The target is a DUF6924 domain-containing protein from Malassezia, and the starting design is an 80-residue minibinder. Every structure and outcome here comes from prediction, with no binding measured.

Target: MPVSLWVWDAGVDRATLQKRIEDSDYVHELVSGEEDSVEASITELIQPVPTEAGLPTTVAAAETYVQQNDKKWSPRVLVVADERTAKGDGTVLVVEVKTHNTLRVVPGSLLELVARVDAEQTSLQQFRELCGSDVYDAGQ

Starting design: MIDIEEHLELFKISESQLERIIAYEAKFFGIDEETLLSIAENYFKENPEEVYEKLSEYPSAILGLILLIGALASYAKKNQ

Predicted starting complex, target first:
């Protein structure tokens, strides 16, 4: 089941955000020369939620939504692009559903973090412990 | 019967790619590269169906391999 990407601010350029997610240091270091596999991974691992009326606009409601729709979306982790994404530092919010923990992540570090948290290999708290700030950036 | 080299060939993953994955995952979890490689080789030999399923789980077998090696490294670290 793909991890849901919720775009809640109209100022977010979805195509630009998608390209920044795909331009991942995790992928570039690990899959050099395997660019088709990168695109397939992004398509299958993280997918934007289609814009529709009546969909959740809060983290708590999105958590409930993915748990109730676990045949369509990962019930374990979700991602939010919001005003801070559009008008701030460009980071997205990652939510670990079971714990309600959250962490801001630069798009280029998103794939690794999401893959590991969704697989229950690494907790969001473990990533938070790697941060020197409120933002996770693997290049740091 | 199906060893790590045969799985890599089946999924069209190069030995160089495996080496990069081992190095990255070993560094991330803080374990020895040779130890992680040995663990992976044994796991592939002992669990051929589970490996096939893990490498087939995503459209990209490379992502599947990254996550499988990471899970083995994570397990090895927790049990040291």
């Amino acid at each position: 089941m793909p991890v849901s990407l919720w775009v809640w601010d109209a100022g977010v350029d979805r195509a630009t955000l998608q390209k920044r997610i795909e331009d991942s240091d995790y992928v570039h270091e690990l899959v050099s020369g395997e660019e088709d596999s990168v695109e397939a991974s992004i398509t299958e691992l993280i997918q934007p939620v289609p814009t529709e009326a009546g969909l959740p606009t809060t983290v708590a409601a999105a958590e409930t939504y993915v748990q109730q729709n676990d045949k369509k979306w990962s019930p374990r982790v979700l991602v939010v692009a919001d005003e801070r994404t559009a008008k701030g530092d460009g980071t997205v919010l990652v939510v670990e559903v079971k714990t309600h923990n959250t962490l801001r992540v630069v798009p280029g570090s998103l794939l690794e973090l999401v893959a590991r948290v969704d697989a229950e290999q690494t907790s969001l708290q473990q990533f938070r412990e790697l941060c020197g700030s409120d933002v996770y950036d693997a290049g740091q | 019967m199906i060893d790590i080299e045969e799985h890599l060939e089946l999924f069209k993953i190069s030995e160089s790619q495996l080496e990069r994955i081992i190095a990255y995952e070993a560094k991330f979890f803080g374990i020895d590269e040779e130890t992680l490689l040995s663990i992976a080789e044994n796991y592939f030999k002992e669990n051929p169906e589970e490996v096939y399923e893990k490498l087939s789980e995503y459209p990209s077998a490379i992502l599947g391999l990254i996550l499988l090696i990471g899970a083995l490294a994570s397990y090895a670290k927790k049990n040291q």

The binder sits on a mostly helical patch. From its helix 2, Q17 hydrogen-bonds to the backbone of target L30, Y24 nestles against target Y26, E29, L30 and E112, and E25 forms a salt bridge with target R116. F28 lies against target R116 and F127, and F29 against target Q121. From helix 5, I66 meets target Y26 and L30, while L67 touches target A115 and hydrogen-bonds through its backbone to target Q121.

Each trial alters the template, meaning the best design so far. Swaps always name binder residues.

What happens to predicted affinity with R20K, Y24F, E25Q and Y58F? Y24 hydrogen-bonds to target E112 and E25 pairs with target R116. R20 skims target E29, L30 and S32, and loop residue Y58 skims target L45.

Result: Predicted affinity falls sharply, and no reliable pose emerges. Removing Y24's hydroxyl and E25's charge together may be responsible.

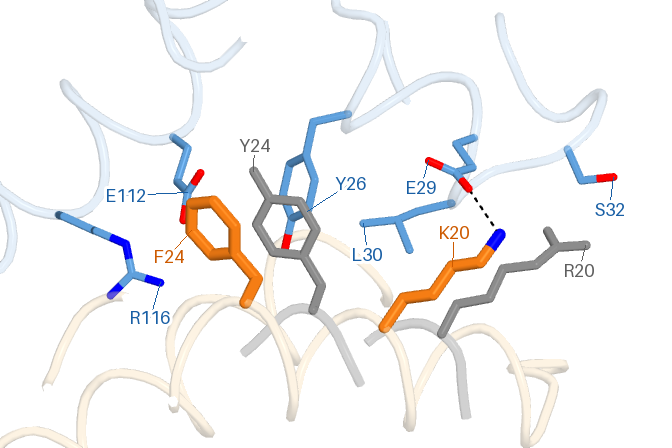
Y24F and R20K near target E29, L30 and E112, with old side chains gray, new ones orange and target residues blue. Here and below, any dashes link polar atoms that lie close in one sampled model; the text follows the consensus of the predictions, so the two can differ.

Which way does binding move with E25I, I62F, L63R and A71I? E25 holds the salt bridge, while helix 5's I62, L63 and A71 graze target V31, L45 and Q121, respectively.

Result: Steeply downward, in the prediction. The binder finds no convincing placement, possibly because it loses the bridge while three side chains grow bulkier.

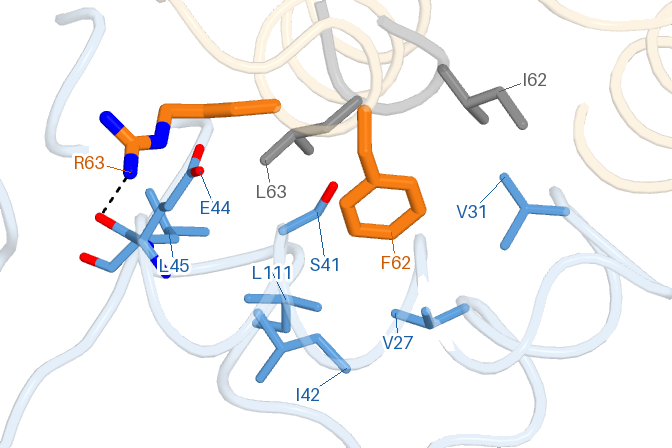
I62F and L63R near target V31, S41 and L45.

Do Y58D, S60E, I62T and I66E help or hurt? I66 rests on target Y26 and L30. The other three brush target L45, S41 and V31, respectively.

Result: They hurt predicted binding. E66 bonds to target Y26 and R116, E60 bonds to target S37, and T62 meets target V38. However, D58 has no stable partner and Y24 slips off target L30. The new bonds may not repay placing charge beside a greasy patch.

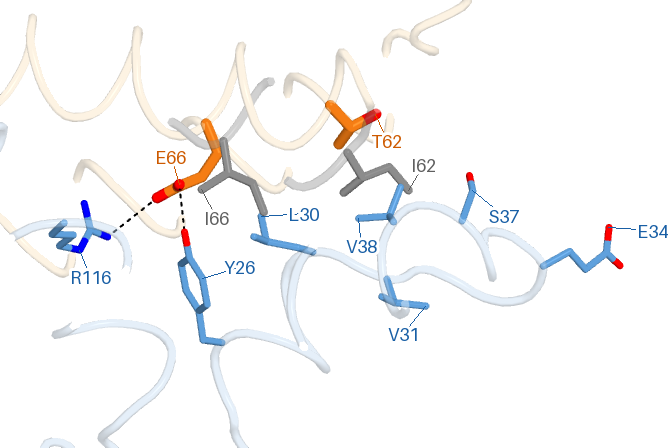
I66E and I62T near target Y26, L30, V38 and R116.

How does Y24F with E25K look for binding? The original pair bonds to target E112 and R116.

Result: Very poor, with predicted binding far weaker and no dependable pose. Phenylalanine cannot make the hydrogen bond, and lysine probably repels the arginine, though their shares cannot be separated.

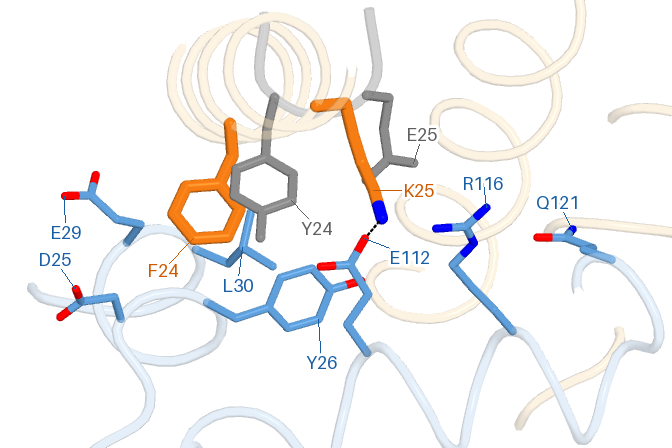
Y24F and E25K near target E112 and R116.

What happens to affinity with Y24N alone? The tyrosine spans target Y26, E29, L30 and E112.

Result: Predicted affinity falls. N24 only grazes target Y26, L30 and R116, and the bond to target E112 disappears. Asparagine is polar too, but seems too short to fill this site.

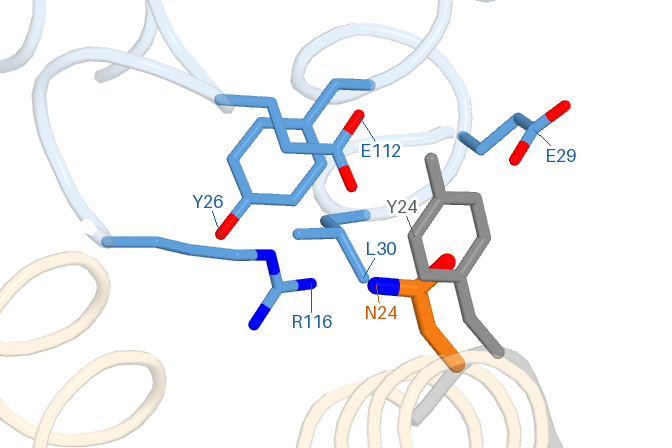
Y24N near target Y26, L30 and E112.

Where does binding go with Q17W, F28Y, P59Y and I62L? Q17 bonds to target L30's backbone and F28 covers target R116 and F127. P59 and I62 lightly touch target E44 and V31, respectively.

Result: Far downward, as modelled. W17 lies on target L30 and V31 without the hydrogen bond, and Y28 trades target F127 for E112. Y59's backbone bonds to target E44 and L62 reaches target V38, but these gains apparently cannot cover the losses.

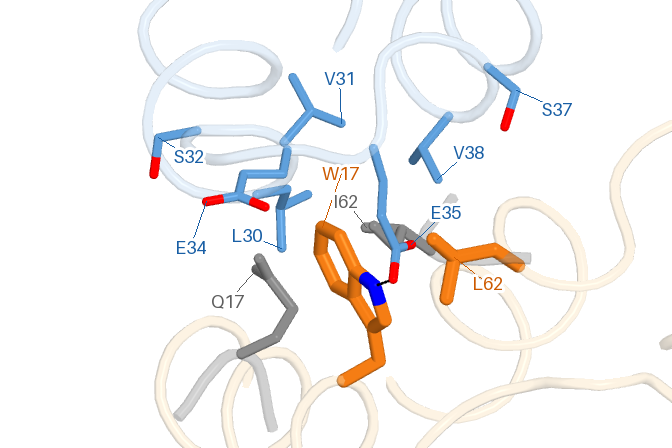
Q17W and I62L near target L30, V31 and V38.

Do R20Q, Y24F, F29I and I66V help or hurt? R20 skims the target around E29, Y24 bonds to target E112, F29 leans on target Q121, and I66 covers target Y26 and L30.

Result: They hurt badly in the prediction, leaving the pose uncertain. Smaller side chains and the missing hydroxyl may loosen several footholds at once.

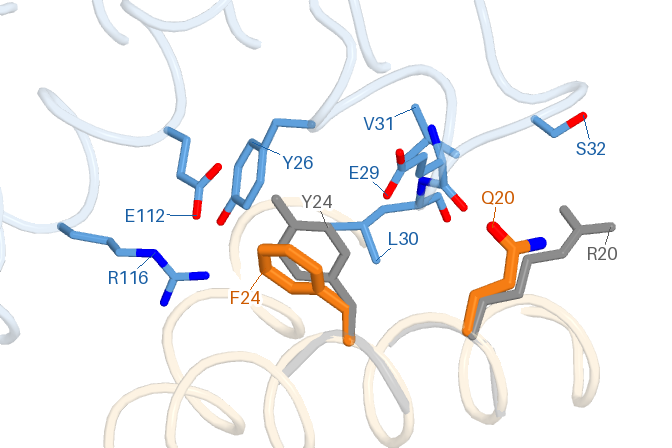
Y24F and R20Q near target E29 and E112, with the variant overlaid on the template's pose.

How does A71S look? This helix 5 alanine makes only glancing contact with target Q121.

Result: Promising: predicted binding improves, and this becomes the template. S71 hydrogen-bonds to target Q121, and S74 now bonds to that residue's backbone. L63 and F28 gain contacts, while F29 and L67 lose some packing. A small polar group seems to suit the glutamine's amide.

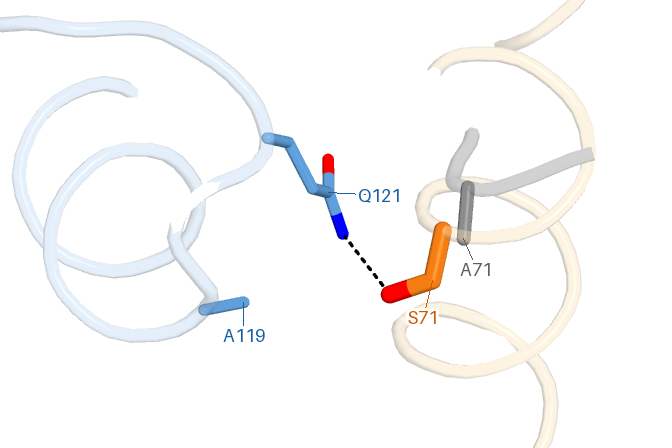
A71S near target A119 and Q121.

What happens to affinity with S14L? This loop serine sits at the fringe, just reaching target E34.

Result: Computed affinity falls. L14 finds no lasting contact, and S71 loses its bond to target Q121. Leucine offers an acidic neighbour little, though that does not explain the distant loss.

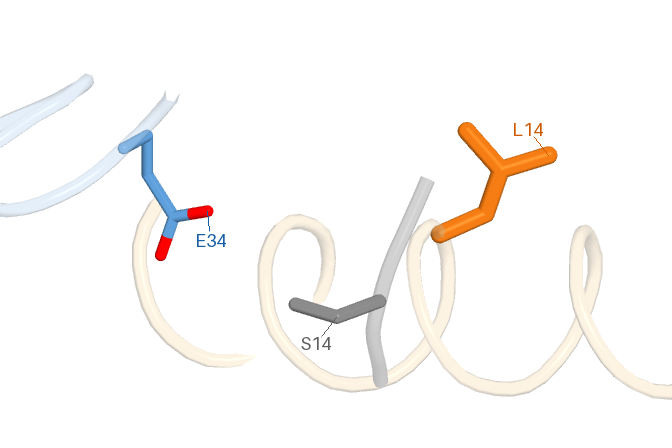
S14L near target E34.

Which way do Q17K and L67I move binding? In this template Q17 has no consistent contact, and L67's backbone bonds to target Q121.

Result: Upward, by prediction, and both swaps join the template. K17 bonds to target L30's backbone, while I67 keeps the bond to target Q121. Lysine's reach may help, but neither swap is tried alone.

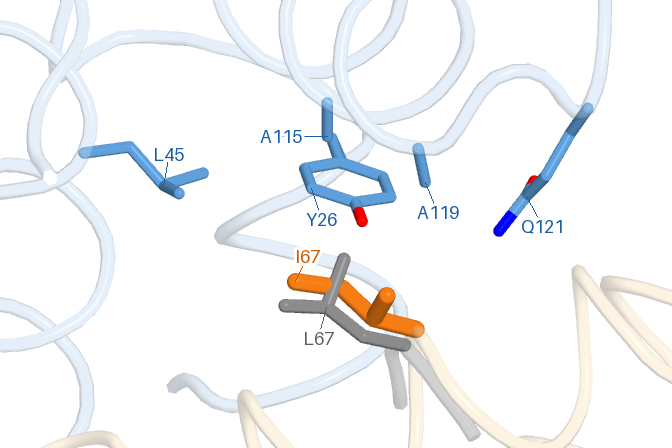
L67I near target A115, A119 and Q121.

Does P59K help or hurt? The loop proline brushes target S41 and E44.

Result: Neither: predicted binding is about the same, so the template stays. K59 lies against target E44 and bonds to it through the backbone, which unlike proline's has an NH to offer. Why this brings no clear benefit is unexplained.

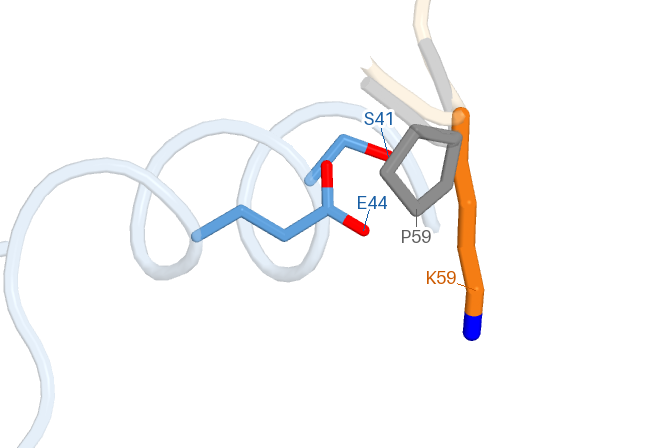
P59K near target S41 and E44.

How do F29L and S60A look? F29 now only skims target R116, Q121 and T122, and S60 skims target V38 and S41.

Result: Very poor; modelled binding deteriorates greatly. L29 just reaches target T122, and A60's backbone bonds to target E44. These modest contact changes do not account for so large a drop.

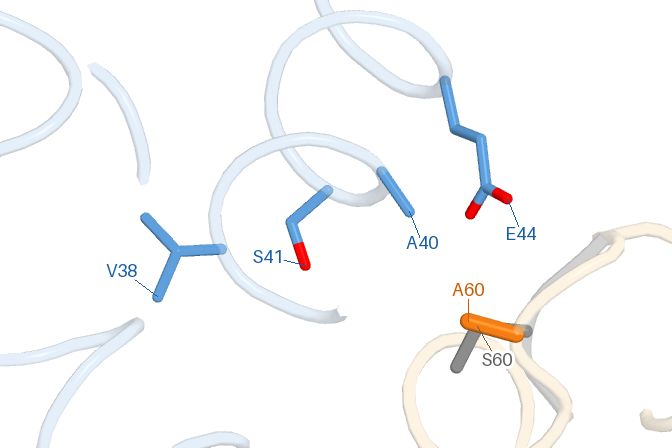
S60A near target V38, S41 and E44.

What happens to affinity with Y24I, E25Q, I62F and I66L? Y24 and E25 bond to target E112 and R116, I62 rests on target V38, and I66 on target Y26 and L30.

Result: Predicted affinity plunges. I24 keeps target E29 and L30 but loses Y26 and E112, and Q25 reduces the salt bridge to a hydrogen bond. F62 meets target L30 and I42, and L66 keeps the old contacts. Extra hydrophobic packing seems a poor substitute for the lost interactions.

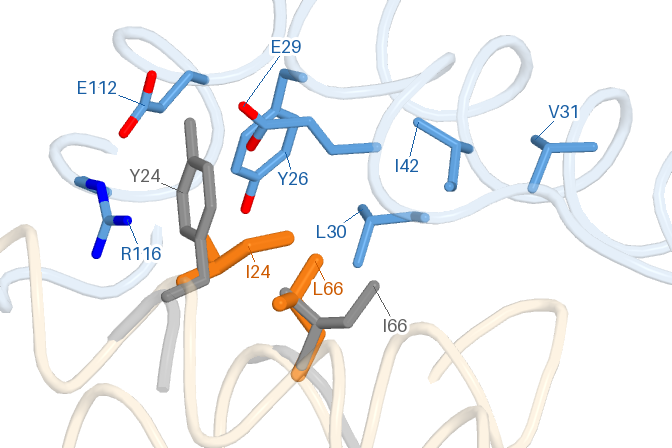
Y24I and I66L near target Y26, L30 and E112.

Where does binding go with I21L? This helix 2 isoleucine hardly reaches target L30.

Result: Downward, in the prediction, even though L21 sits more fully against target L30. The contacts give no reason, although the different branching might disturb the binder's own packing.

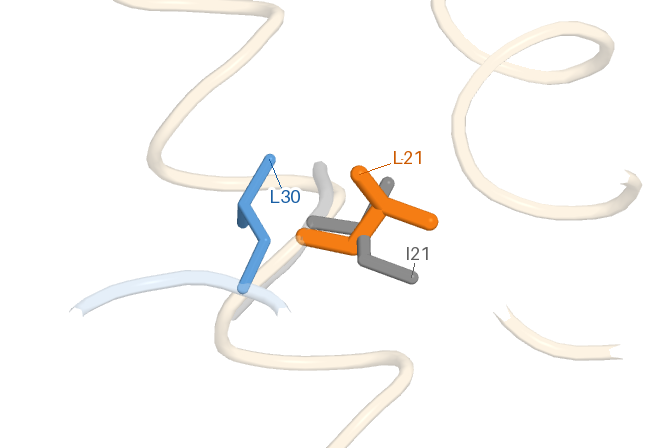
I21L near target L30.

Do F29W and S74Y help or hurt? F29 skims target R116, Q121 and T122, while S74 touches target Q121 and bonds to its backbone.

Result: They hurt predicted binding severely. Both new rings lie against target Q121, but the hydrogen bond goes and F28 leaves target F127. This corner may be too tight for the added bulk.

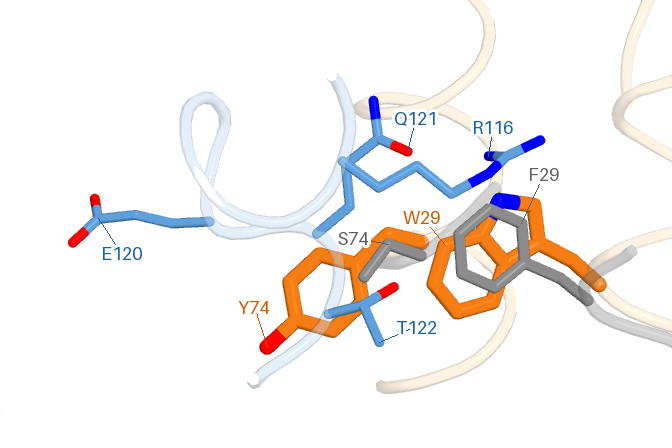
F29W and S74Y near target R116, Q121 and T122.

How do I67V and S74D look? Both helix 5 residues hydrogen-bond with target Q121.

Result: Very poor, with far weaker binding expected. V67 keeps its backbone bond, but D74 is left with a faint contact. Aspartate normally cannot donate a hydrogen bond as serine does, a plausible cause, though the smaller valine may contribute.

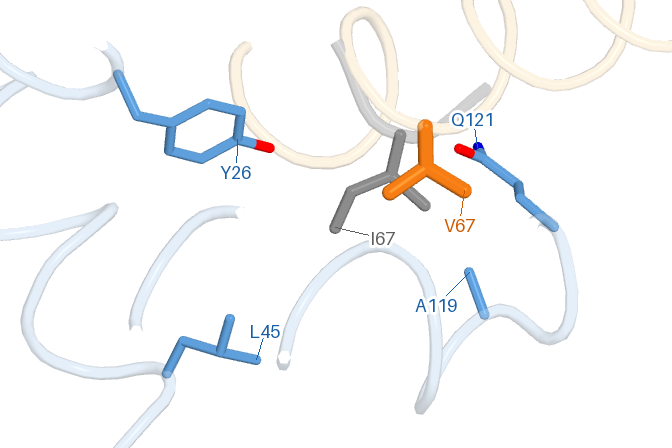
I67V near target Y26, L45, A119 and Q121.

What happens to affinity with R20Y and Y24V? R20 grazes target E29 and L30, beside Y24's broad footprint and bond to target E112.

Result: Predicted affinity falls steeply. Y20 settles on target E29 and L30, but V24 retains only a trace of contact with target L30. A tyrosine one helical turn away apparently cannot stand in for Y24.

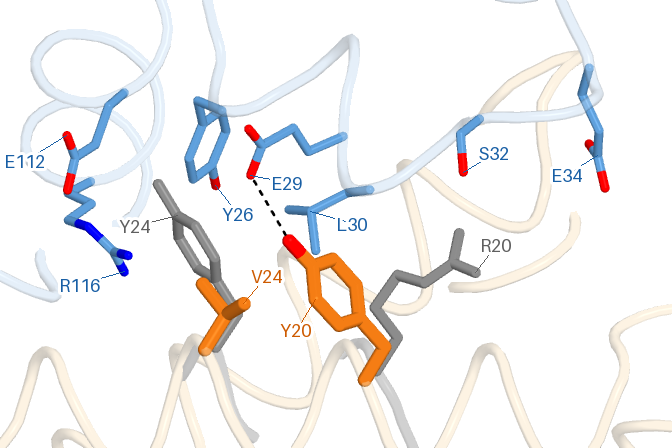
Y24V and R20Y near target E29, L30 and E112.

Which way does binding move with Y58S, P59K, S71N and K78R? Y58 rests on target L45, P59 brushes target S41 and E44, S71 bonds to target Q121, and K78 grazes target E120.

Result: Upward, as computed, and all four swaps are kept. S58 and K59's backbone both bond to target E44, N71 keeps the bond to target Q121, and R78 stays peripheral. S60 and L63 gain packing, and K17 adds a bond to target S32's backbone. P59K made little difference alone, so the gain probably needs the other swaps, perhaps through a better seated loop.

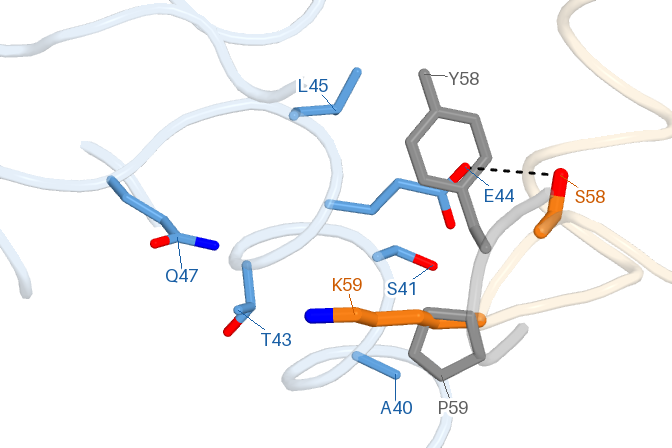
P59K and Y58S near target S41, E44 and L45.

That design is the best overall, carrying Q17K, Y58S, P59K, L67I, A71N and K78R. Its pose is modelled confidently, and its predicted binding is far stronger than the starting design's.

Final design: MIDIEEHLELFKISESKLERIIAYEAKFFGIDEETLLSIAENYFKENPEEVYEKLSESKSAILGLIILIGNLASYAKRNQ

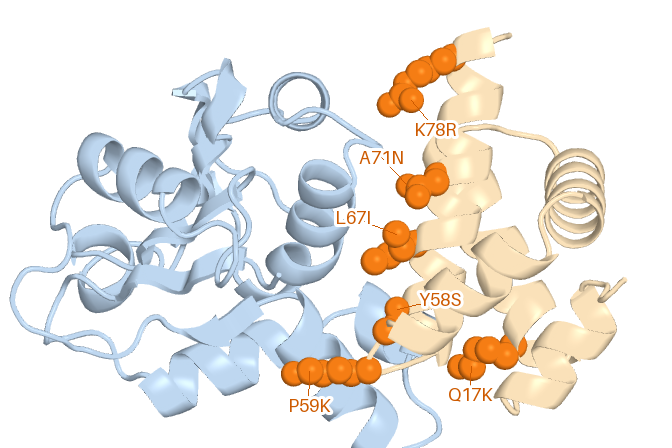
The final complex, with the target pale blue, the binder pale orange and side chains changed from the start as orange spheres.

So what does this target want? On binder helix 2, the predictions favor tyrosine at 24, covering target Y26, E29 and L30 and bonding to target E112. They also favor an acid at 25 for target R116, and phenylalanines at 28 and 29. K17 reaches the target backbone at L30 and S32, and R20 pairs with target E29.

On helix 5, they favor aliphatic side chains at 63, 66 and 67, with a small, neutral hydrogen-bonding residue at 71 and serine at 74 for target Q121. The loop at 58 to 60 does best with polar groups facing target S41 and E44.

The predictions discourage replacing Y24, or putting leucine at 14 or 21. Less certainly, since these swaps come in groups, they argue against removing the charge at 25, adding charge at 66 or 74, and crowding target Q121 with larger rings.